Recognition of a HicA family toxin by an antibody Fv

A protein surface that mixes charged and nonpolar groups poses a double problem: a binder must cover the hydrocarbon while offering partners to the polar groups it takes out of water. The target here, a bacterial addiction module toxin of the HicA family, presented such a site, with acidic and aliphatic residues on helices, an arginine on a strand, and accessible backbone in the adjoining loops.

Target sequence: MPKLPHLSGAAVVKALEKLGFVKVRQSGSHVIMRRGSKGCVVPMHGEVKVGTLAGLLRQADISPDEFIAVL

Starting antibody Fv: VH: QVQLQQSGPRLVRPSQTLSLTCAISGDSVSGRVYYWNWIRQSPSRGLEWLGYTWLASSQKNDYAVSVKSRITVNPDTSRNQFTLQLNSVTPEDTALYYCARGRIGGPLEYWGQGTLVTVSS VL: QSALTQPASVSGSPGQSITISCTGTSSDGGRLDLVSWYQQHPDKAPKVLLYYDSKRASGVSSRFSGSKSGNTASLTISGLQAEDQADYHCSSLLNFRRIVFGGGTKLTVL

Modelled complex:
């Protein structure tokens, strides 16, 4: 399992958009992203903790390899 | 410019293994952002995706359920190509076979020229 | 046999608009996820027109547009031209892992 990088929330959103996710709304400091039946919530912090990133990728059914490929 | 050049036999006997090669120029089979696919086309079934190989942190593969028990797709980094092996062919495997490059999460952008393979005795 | 259903043929006159549908199933193997559209002229490999449901590939005319609503995706070609006569294929990219294609639609320009 490849090591996930330290990224801002904005960088995470940008990578998810390259995988076909769209922003559906923002709730406070969190952006809700969806692609078909899959979705996740991205905290819009300057740095998203690696554990949080891993969790939101699992929720979105995205492997670390798929995510890293589009960075 | 990226080009995919196919090669392999045009006639295969039933029960044998169909083997095709797709040589890549203008790109690298080991690039992490692209996955390398095989697709076939017949009048009765149209376009049918067969599977891919992708060199991420390790080799990743996925295959269509209809052929999963018989198919293998492998990269060859030393020759900058990738291959299809389809075992135990029947006349139903007669088709025009294409290789294609796709971006992860994206469409099949570049296609080979196609190889018509006939499976008959 | 195809996981996605397309009409076998459609036709239109030069200058008209036509729409080709692509309908998935409720099953995991036939649902619409990320939809792409390919154009295929005789004896040629398919060429991508649209992906991510509606995004045009580089160099593709704005006469081609796509949409998706529920379990049906649509390709619309406006200002129909003779060179648009071709086969059109939809595809769905399922969970980044699998591609399924529609049965194809032959477009005739009359």
């Amino acid at each position: 399992m490849p090591k996930l990088p330290h990224l801002s929330g904005a960088a995470v959103v940008k990578a998810l958009e390259k995988l076909g996710f769209v922003k559906v709304r923002q709730s406070g400091s969190h952006v809700i992203m969806r692609r078909g039946s899959k979705g996740c919530v991205v905290p819009m912090h300057g740095e998203v903790k690696v554990g949080t990133l891993a969790g939101l990728l699992r929720q979105a059914d995205i492997s670390p390899d798929e995510f890293i490929a589009v960075l | 410019q990226v080009q995919l050049q196919q090669s392999g036999p045009r006639l295969v006997r039933p029960s044998q293994t169909l083997s095709l090669t797709c040589a890549i120029s203008g790109d690298s089979v080991s690039g992490r952002v692209y996955y390398w696919n095989w697709i076939r086309q017949s009048p009765s079934r149209g376009l049918e995706w067969l599977g891919y190989t992708w060199l991420a942190s390790s080799q990743k593969n996925d295959y269509a359920v209809s052929v999963k028990s018989r198919i293998t797709v492998n990269p060859d980094t030393s020759r900058n190509q990738f291959t299809l092996q389809l075992n135990s062919v029947t006349p139903e495997d007669t088709a025009l076979y294409y290789c294609a490059r796709g971006r992860i999460g994206g469409p099949l952008e570049y296609w080979g020229q196609g190889t018509l393979v006939t499976v008959s005795s | 046999q195809s996981a996605l259903t397309q009409p076998a043929s459609v036709s239109g006159s030069p200058g008209q608009s036509i729409t080709i549908s692509c309908t998935g199933t409720s099953s995991d193997g036939g649902r619409l996820d990320l939809v792409s559209w390919y154009q295929q002229h005789p004896d040629k490999a398919p060429k991508v027109l649209l992906y991510y449901d509606s995004k045009r590939a580089s160099g593709v005319s704005s006469r081609f547009s796509g949409s998706k609503s529920g379990n049906t995706a649509s390709l619309t070609i406006s200002g129909l031209q003779a060179e648009d006569q071709a086969d059109y294929h939809c595809s769905s990219l399922l969970n980044f892992r699998r591609i399924v294609f529609g049965g194809g639609t032959k477009l005739t320009v009359l």

All structures and binding outcomes described here were computed, not measured. Residues are numbered sequentially along each chain, not by an antibody scheme.

In the starting model, the heavy chain faced target Asp65, Glu66 and Ala69, while the light chain gathered around target Arg35 and the stretch from Lys18 to Phe21. Each round was made from the current lead, initially this design, and compared with it.

The first round changed heavy-chain Trp54 to Ile in CDR-H2, where the indole lay against target Asp65 and Glu66. Computed binding went down. The variant could not be placed reliably on the target, but a compact aliphatic group probably could not replace the ring's broad face.

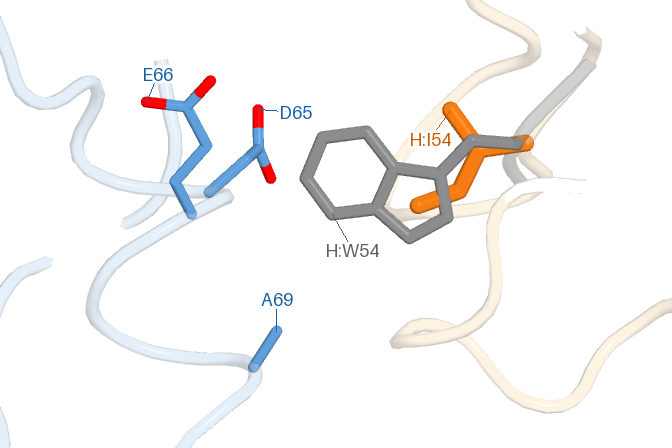
Heavy-chain Trp54 to Ile, overlaid on the earlier pose, with the old side chain gray, the new one orange, and target Asp65, Glu66 and Ala69 blue. These views use one predicted model apiece and draw its polar contacts as dashes; the text follows the consensus of the predictions, so the two can differ.

The second round changed heavy-chain Trp54 to Ser, at the same contact with target Asp65 and Glu66. The modelled interaction became far weaker, again with no dependable structure. The order of Trp, then Ile, then Ser suggested that this position rewarded surface for covering the helix.

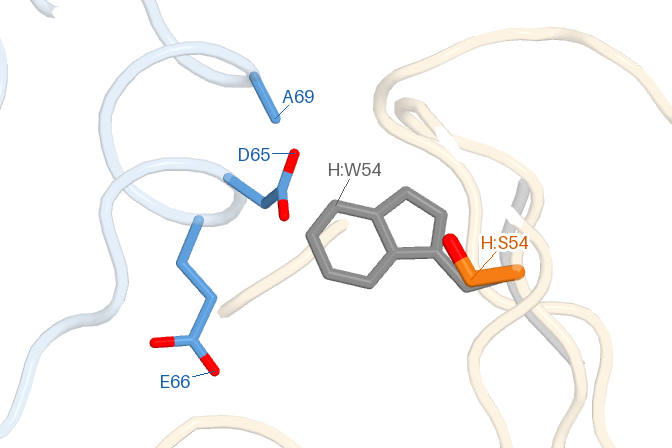
Heavy-chain Trp54 to Ser, overlaid on the earlier pose beside target Asp65, Glu66 and Ala69.

The third round changed light-chain Phe96 to Met in CDR-L3. The ring had rested among target Leu19, Phe21, Arg35, Ile62 and Glu66. Computed binding went up, and the variant became the current lead. Methionine kept all these neighbours except Phe21, so the gain may have come from a flexible chain fitting an uneven patch better than a rigid ring.

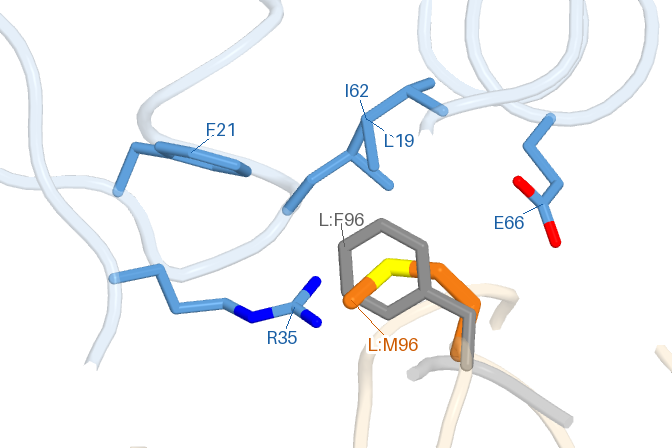
Light-chain Phe96 to Met among target Leu19, Phe21, Arg35, Ile62 and Glu66.

In the fourth round, the change was light-chain Tyr52 to Val. This CDR-L2 tyrosine had touched target Lys18 and Gly20 and hydrogen-bonded to the Lys18 backbone. The modelled interaction weakened. Valine, apparently too short and lacking a hydroxyl, made no lasting contact, and some packing by other residues against target Asp65 and Glu66 also disappeared.

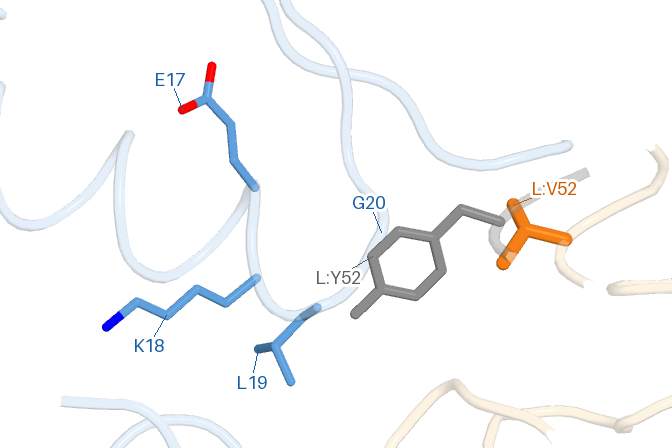
Light-chain Tyr52 to Val near target Glu17, Lys18, Leu19 and Gly20.

The fifth round combined heavy-chain Lys60 to Ile with heavy-chain Arg103 to Gln. The lysine, in CDR-H2, had formed a salt bridge with target Asp65, and the arginine, in CDR-H3, a hydrogen bond to the backbone of target Lys18. Computed binding fell sharply, leaving no trustworthy pose. Loss of the ion pair was a plausible cause, although the changes were not separated.

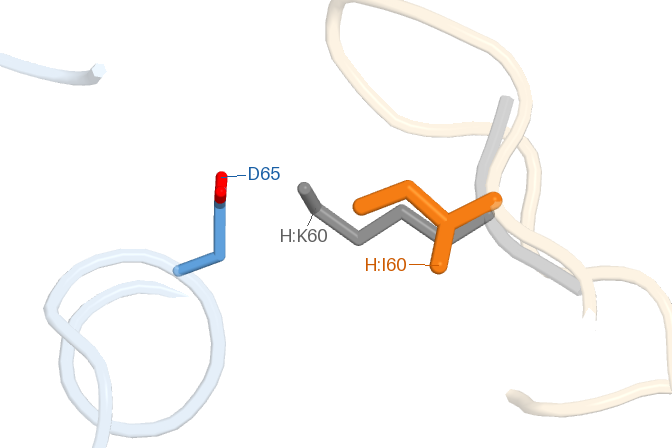
Heavy-chain Lys60 to Ile, overlaid on the earlier pose beside target Asp65.

The sixth round changed light-chain Asn95 to Ser, at a CDR-L3 position that only grazed target Asp61 and Glu66. Computed binding stayed about level, and the current lead was kept. Serine brushed target Arg35 and Glu66 just as lightly, consistent with a peripheral role.

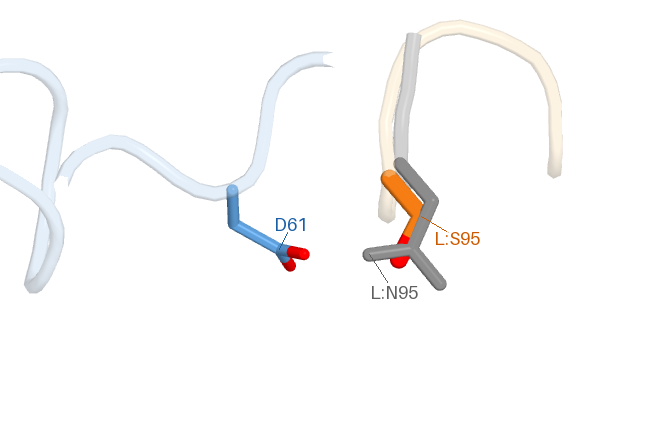
Light-chain Asn95 to Ser near target Asp61.

The seventh round changed light-chain Leu34 to Val in CDR-L1, where leucine lay against target Gly20 and Arg35. The modelled interaction grew far stronger, and this variant became the current lead. Valine touched only Arg35, which gained a hydrogen bond from the backbone of heavy-chain Gly105. Light-chain Asp33 exchanged its salt bridge with that arginine for a hydrogen bond to the backbone of target Ser37, and heavy-chain Arg32 reached target Ala69. The shorter side chain probably let the surrounding loops settle more favourably.

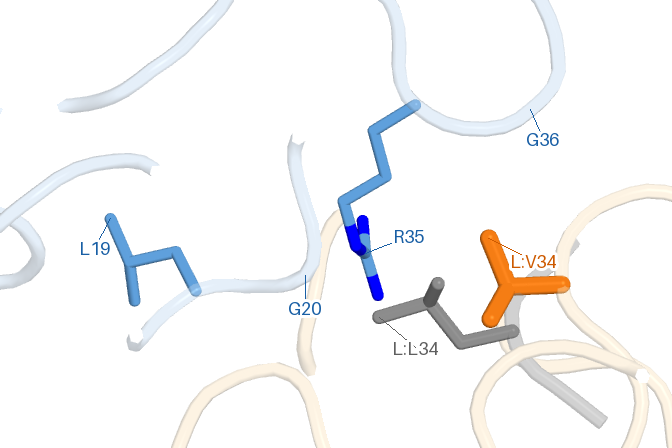
Light-chain Leu34 to Val with target Leu19, Gly20, Arg35 and Gly36.

The eighth round paired heavy-chain Gly105 to Val with light-chain Asp33 to Phe. The old residues had hydrogen-bonded to target Arg35 and Ser37, respectively. Computed binding dropped steeply, and the variant's placement was uncertain. Valine may have crowded the CDR-H3 backbone, and phenylalanine could not reproduce the aspartate's hydrogen bonds; either could have been responsible.

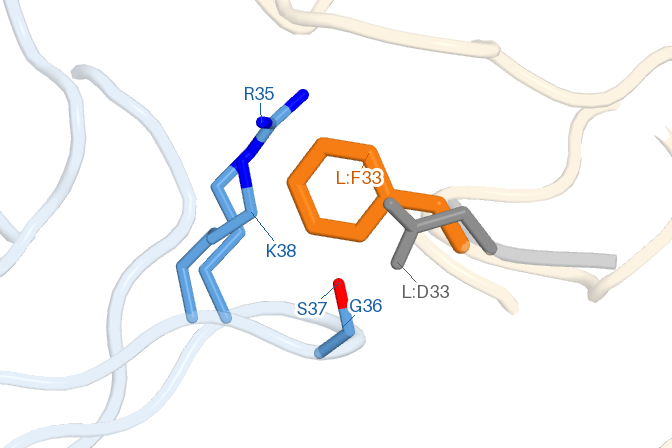
Light-chain Asp33 to Phe, overlaid on the earlier pose beside target Arg35, Gly36, Ser37 and Lys38.

The ninth round changed heavy-chain Gly105 to Glu and light-chain Leu93 to Phe. Both had bordered target Arg35, the glycine through its backbone hydrogen bond and the CDR-L3 leucine through a glancing contact. A much weaker modelled interaction resulted. No reliable geometry emerged, though added bulk around the arginine, from either change, was a reasonable explanation.

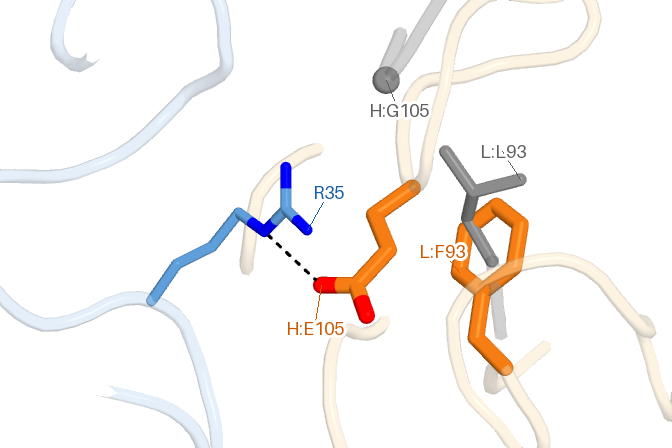
Heavy-chain Gly105 to Glu and light-chain Leu93 to Phe around target Arg35.

The tenth round joined heavy-chain Val33 to Ile with light-chain Met96 to Phe. The CDR-H1 valine had skimmed target Ala69 and Val70, while the methionine contacted target Arg35, Ile62 and Glu66. Computed binding declined. Isoleucine rested on Val70 and phenylalanine added target Leu19 and Phe21, so touching more residues was no guarantee of a better fit. This agreed with the earlier preference for methionine, although isoleucine might also have contributed.

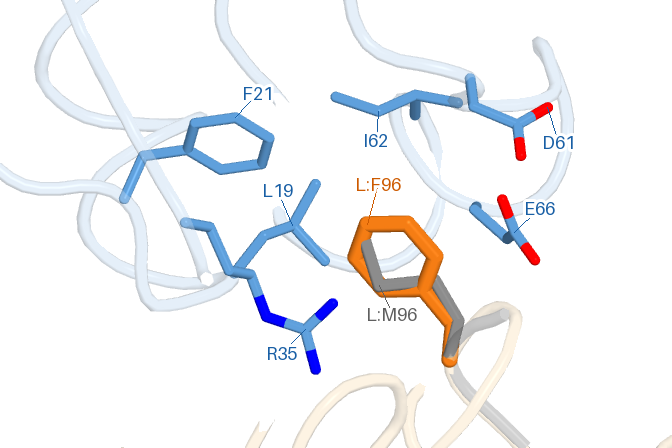
Light-chain Met96 to Phe among target Leu19, Phe21, Arg35, Asp61, Ile62 and Glu66.

The eleventh round changed light-chain Val34 to Gln and light-chain Leu93 to Asp, replacing a firm and a faint contact with target Arg35. The modelled interaction got weaker. Yet glutamine hydrogen-bonded to the backbone of target Gly20, and aspartate formed a salt bridge with Arg35. These bonds perhaps failed to repay the cost of accommodating and desolvating the new groups.

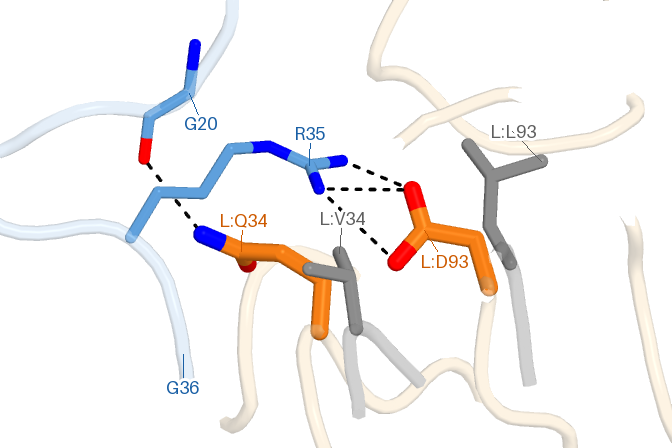
Light-chain Val34 to Gln and Leu93 to Asp with target Gly20, Arg35 and Gly36.

The twelfth round made the change of light-chain Leu93 to Asp alone, at the fringe of target Arg35. Computed binding was essentially unchanged, and the current lead stood. The salt bridge formed again, but gains may have been offset by losses, including the hydrogen bond from light-chain Tyr52 to target Lys18. The comparison implicated glutamine in the preceding decline.

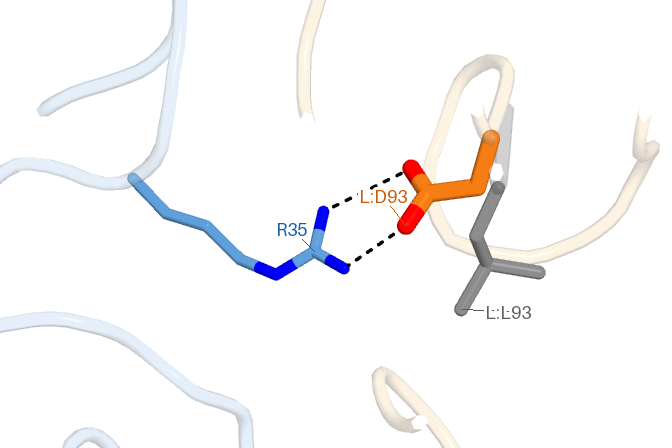
Light-chain Leu93 to Asp beside target Arg35.

The thirteenth round changed heavy-chain Arg103 to Phe. In the current lead, this arginine had no persistent partner on the target. The modelled interaction held about steady, and the change was not kept. The ring merely brushed target Lys18 and Val70, suggesting that little depended on this side chain.

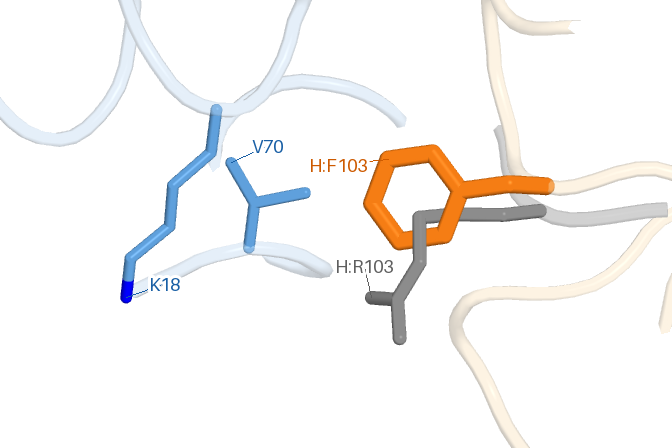
Heavy-chain Arg103 to Phe near target Lys18 and Val70.

In the fourteenth round, heavy-chain Val33 to Thr altered a slight contact with target Ala69 and Val70. Computed binding hardly moved, so valine stayed. Threonine hydrogen-bonded to the Ala69 backbone, but heavy-chain Arg32 lost its contact there and light-chain Asp33 lost a hydrogen bond to target Ser37, possibly an even trade.

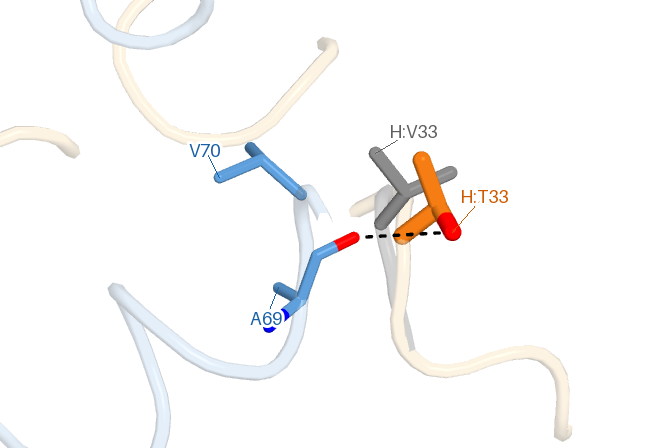
Heavy-chain Val33 to Thr beside target Ala69 and Val70.

The fifteenth round combined heavy-chain Gly102 to Arg with light-chain Leu93 to Asp. The CDR-H3 glycine had made no regular contact, and the leucine scarcely reached target Arg35. Computed binding rose, and both changes entered the current lead. The aspartate paired with target Arg35, while the new arginine sat close to that same positive charge. Since the aspartate alone had made little difference, the gain seemed to require Arg102, although its contacts did not explain why. The carboxylate may have eased the repulsion, but Arg102 was never tried without it.

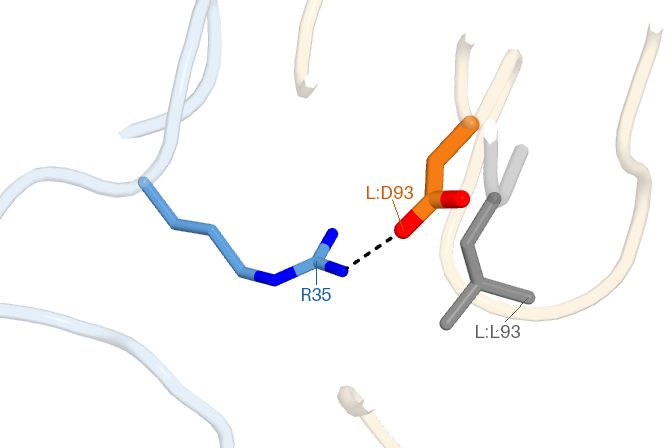
Light-chain Leu93 to Asp with target Arg35.

The sixteenth round changed light-chain Val34 to Trp, where valine lay against target Arg35. The modelled interaction lost strength. Tryptophan reached target Val22 and hydrogen-bonded to the Gly20 backbone, but neighbouring light-chain Asp33 shifted from target Ser37 to Gly36. Like leucine and glutamine, it was probably too large for the preferred arrangement.

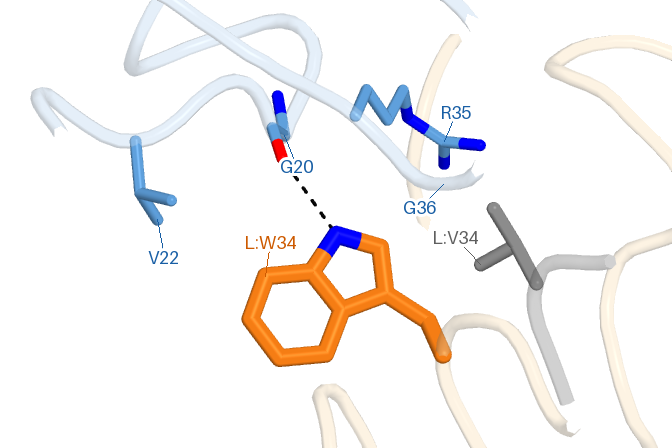
Light-chain Val34 to Trp among target Gly20, Val22, Arg35 and Gly36.

The seventeenth round changed heavy-chain Tyr35 to Arg in CDR-H1, where tyrosine hydrogen-bonded to target Glu66. Computed binding remained much the same, and tyrosine was retained. The new arginine lay against Glu66 and formed a salt bridge with it, suggesting that a neutral donor and a cation served about equally well.

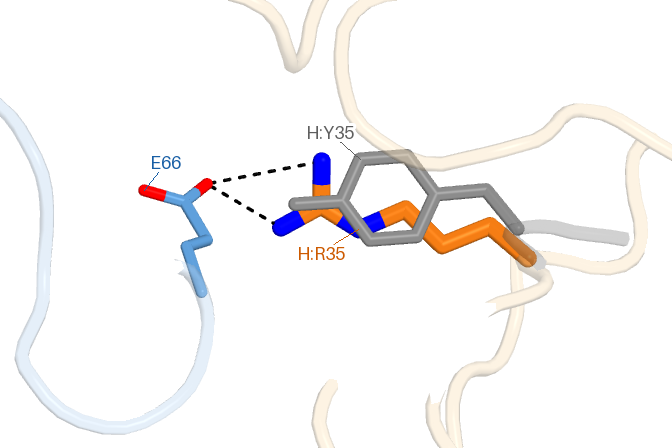
Heavy-chain Tyr35 to Arg beside target Glu66.

The best design overall came from the fifteenth round. It carried heavy-chain Gly102 to Arg and light-chain Leu34 to Val, Leu93 to Asp and Phe96 to Met. Its computed binding was far above that of the start, and its interface was predicted with confidence.

Final design: VH: QVQLQQSGPRLVRPSQTLSLTCAISGDSVSGRVYYWNWIRQSPSRGLEWLGYTWLASSQKNDYAVSVKSRITVNPDTSRNQFTLQLNSVTPEDTALYYCARRRIGGPLEYWGQGTLVTVSS VL: QSALTQPASVSGSPGQSITISCTGTSSDGGRLDVVSWYQQHPDKAPKVLLYYDSKRASGVSSRFSGSKSGNTASLTISGLQAEDQADYHCSSDLNMRRIVFGGGTKLTVL

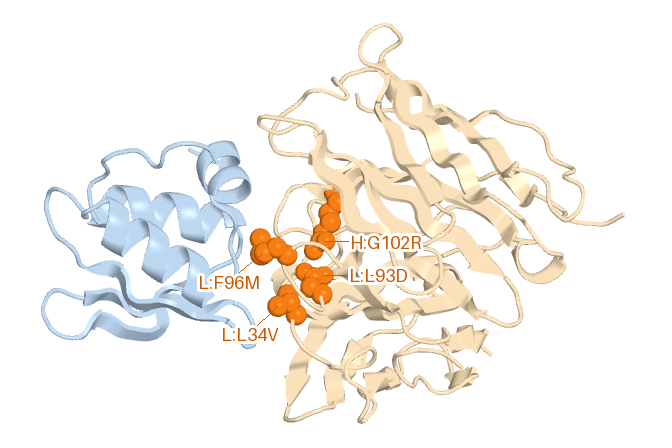
The whole final complex, with the target pale blue, the binder pale orange, and side chains that differ from the start as orange spheres.

Along the target's acidic helix, the predictions favoured a broad aromatic ring at heavy-chain Trp54, accompanied by a cation at heavy-chain Lys60 for target Asp65 and a hydrogen-bond donor at heavy-chain Tyr35 for target Glu66. Around target Arg35, they favoured compact light-chain Val34 and flexible light-chain Met96, with light-chain Asp93 and heavy-chain Arg102 taken together. Light-chain Tyr52 supplied the reach to target Gly20. Heavy-chain Gly105 and light-chain Asp33 provided hydrogen bonds to target Arg35 and Ser37 and appeared worth preserving, although they, like heavy-chain Lys60, were replaced only in paired changes.

The predictions disfavoured shrinking heavy-chain Trp54 or light-chain Tyr52, enlarging light-chain Val34, and placing phenylalanine at light-chain position 96. An added hydrogen bond or salt bridge did not by itself raise computed binding, which seemed to depend more on side chains sized to fit around target Arg35.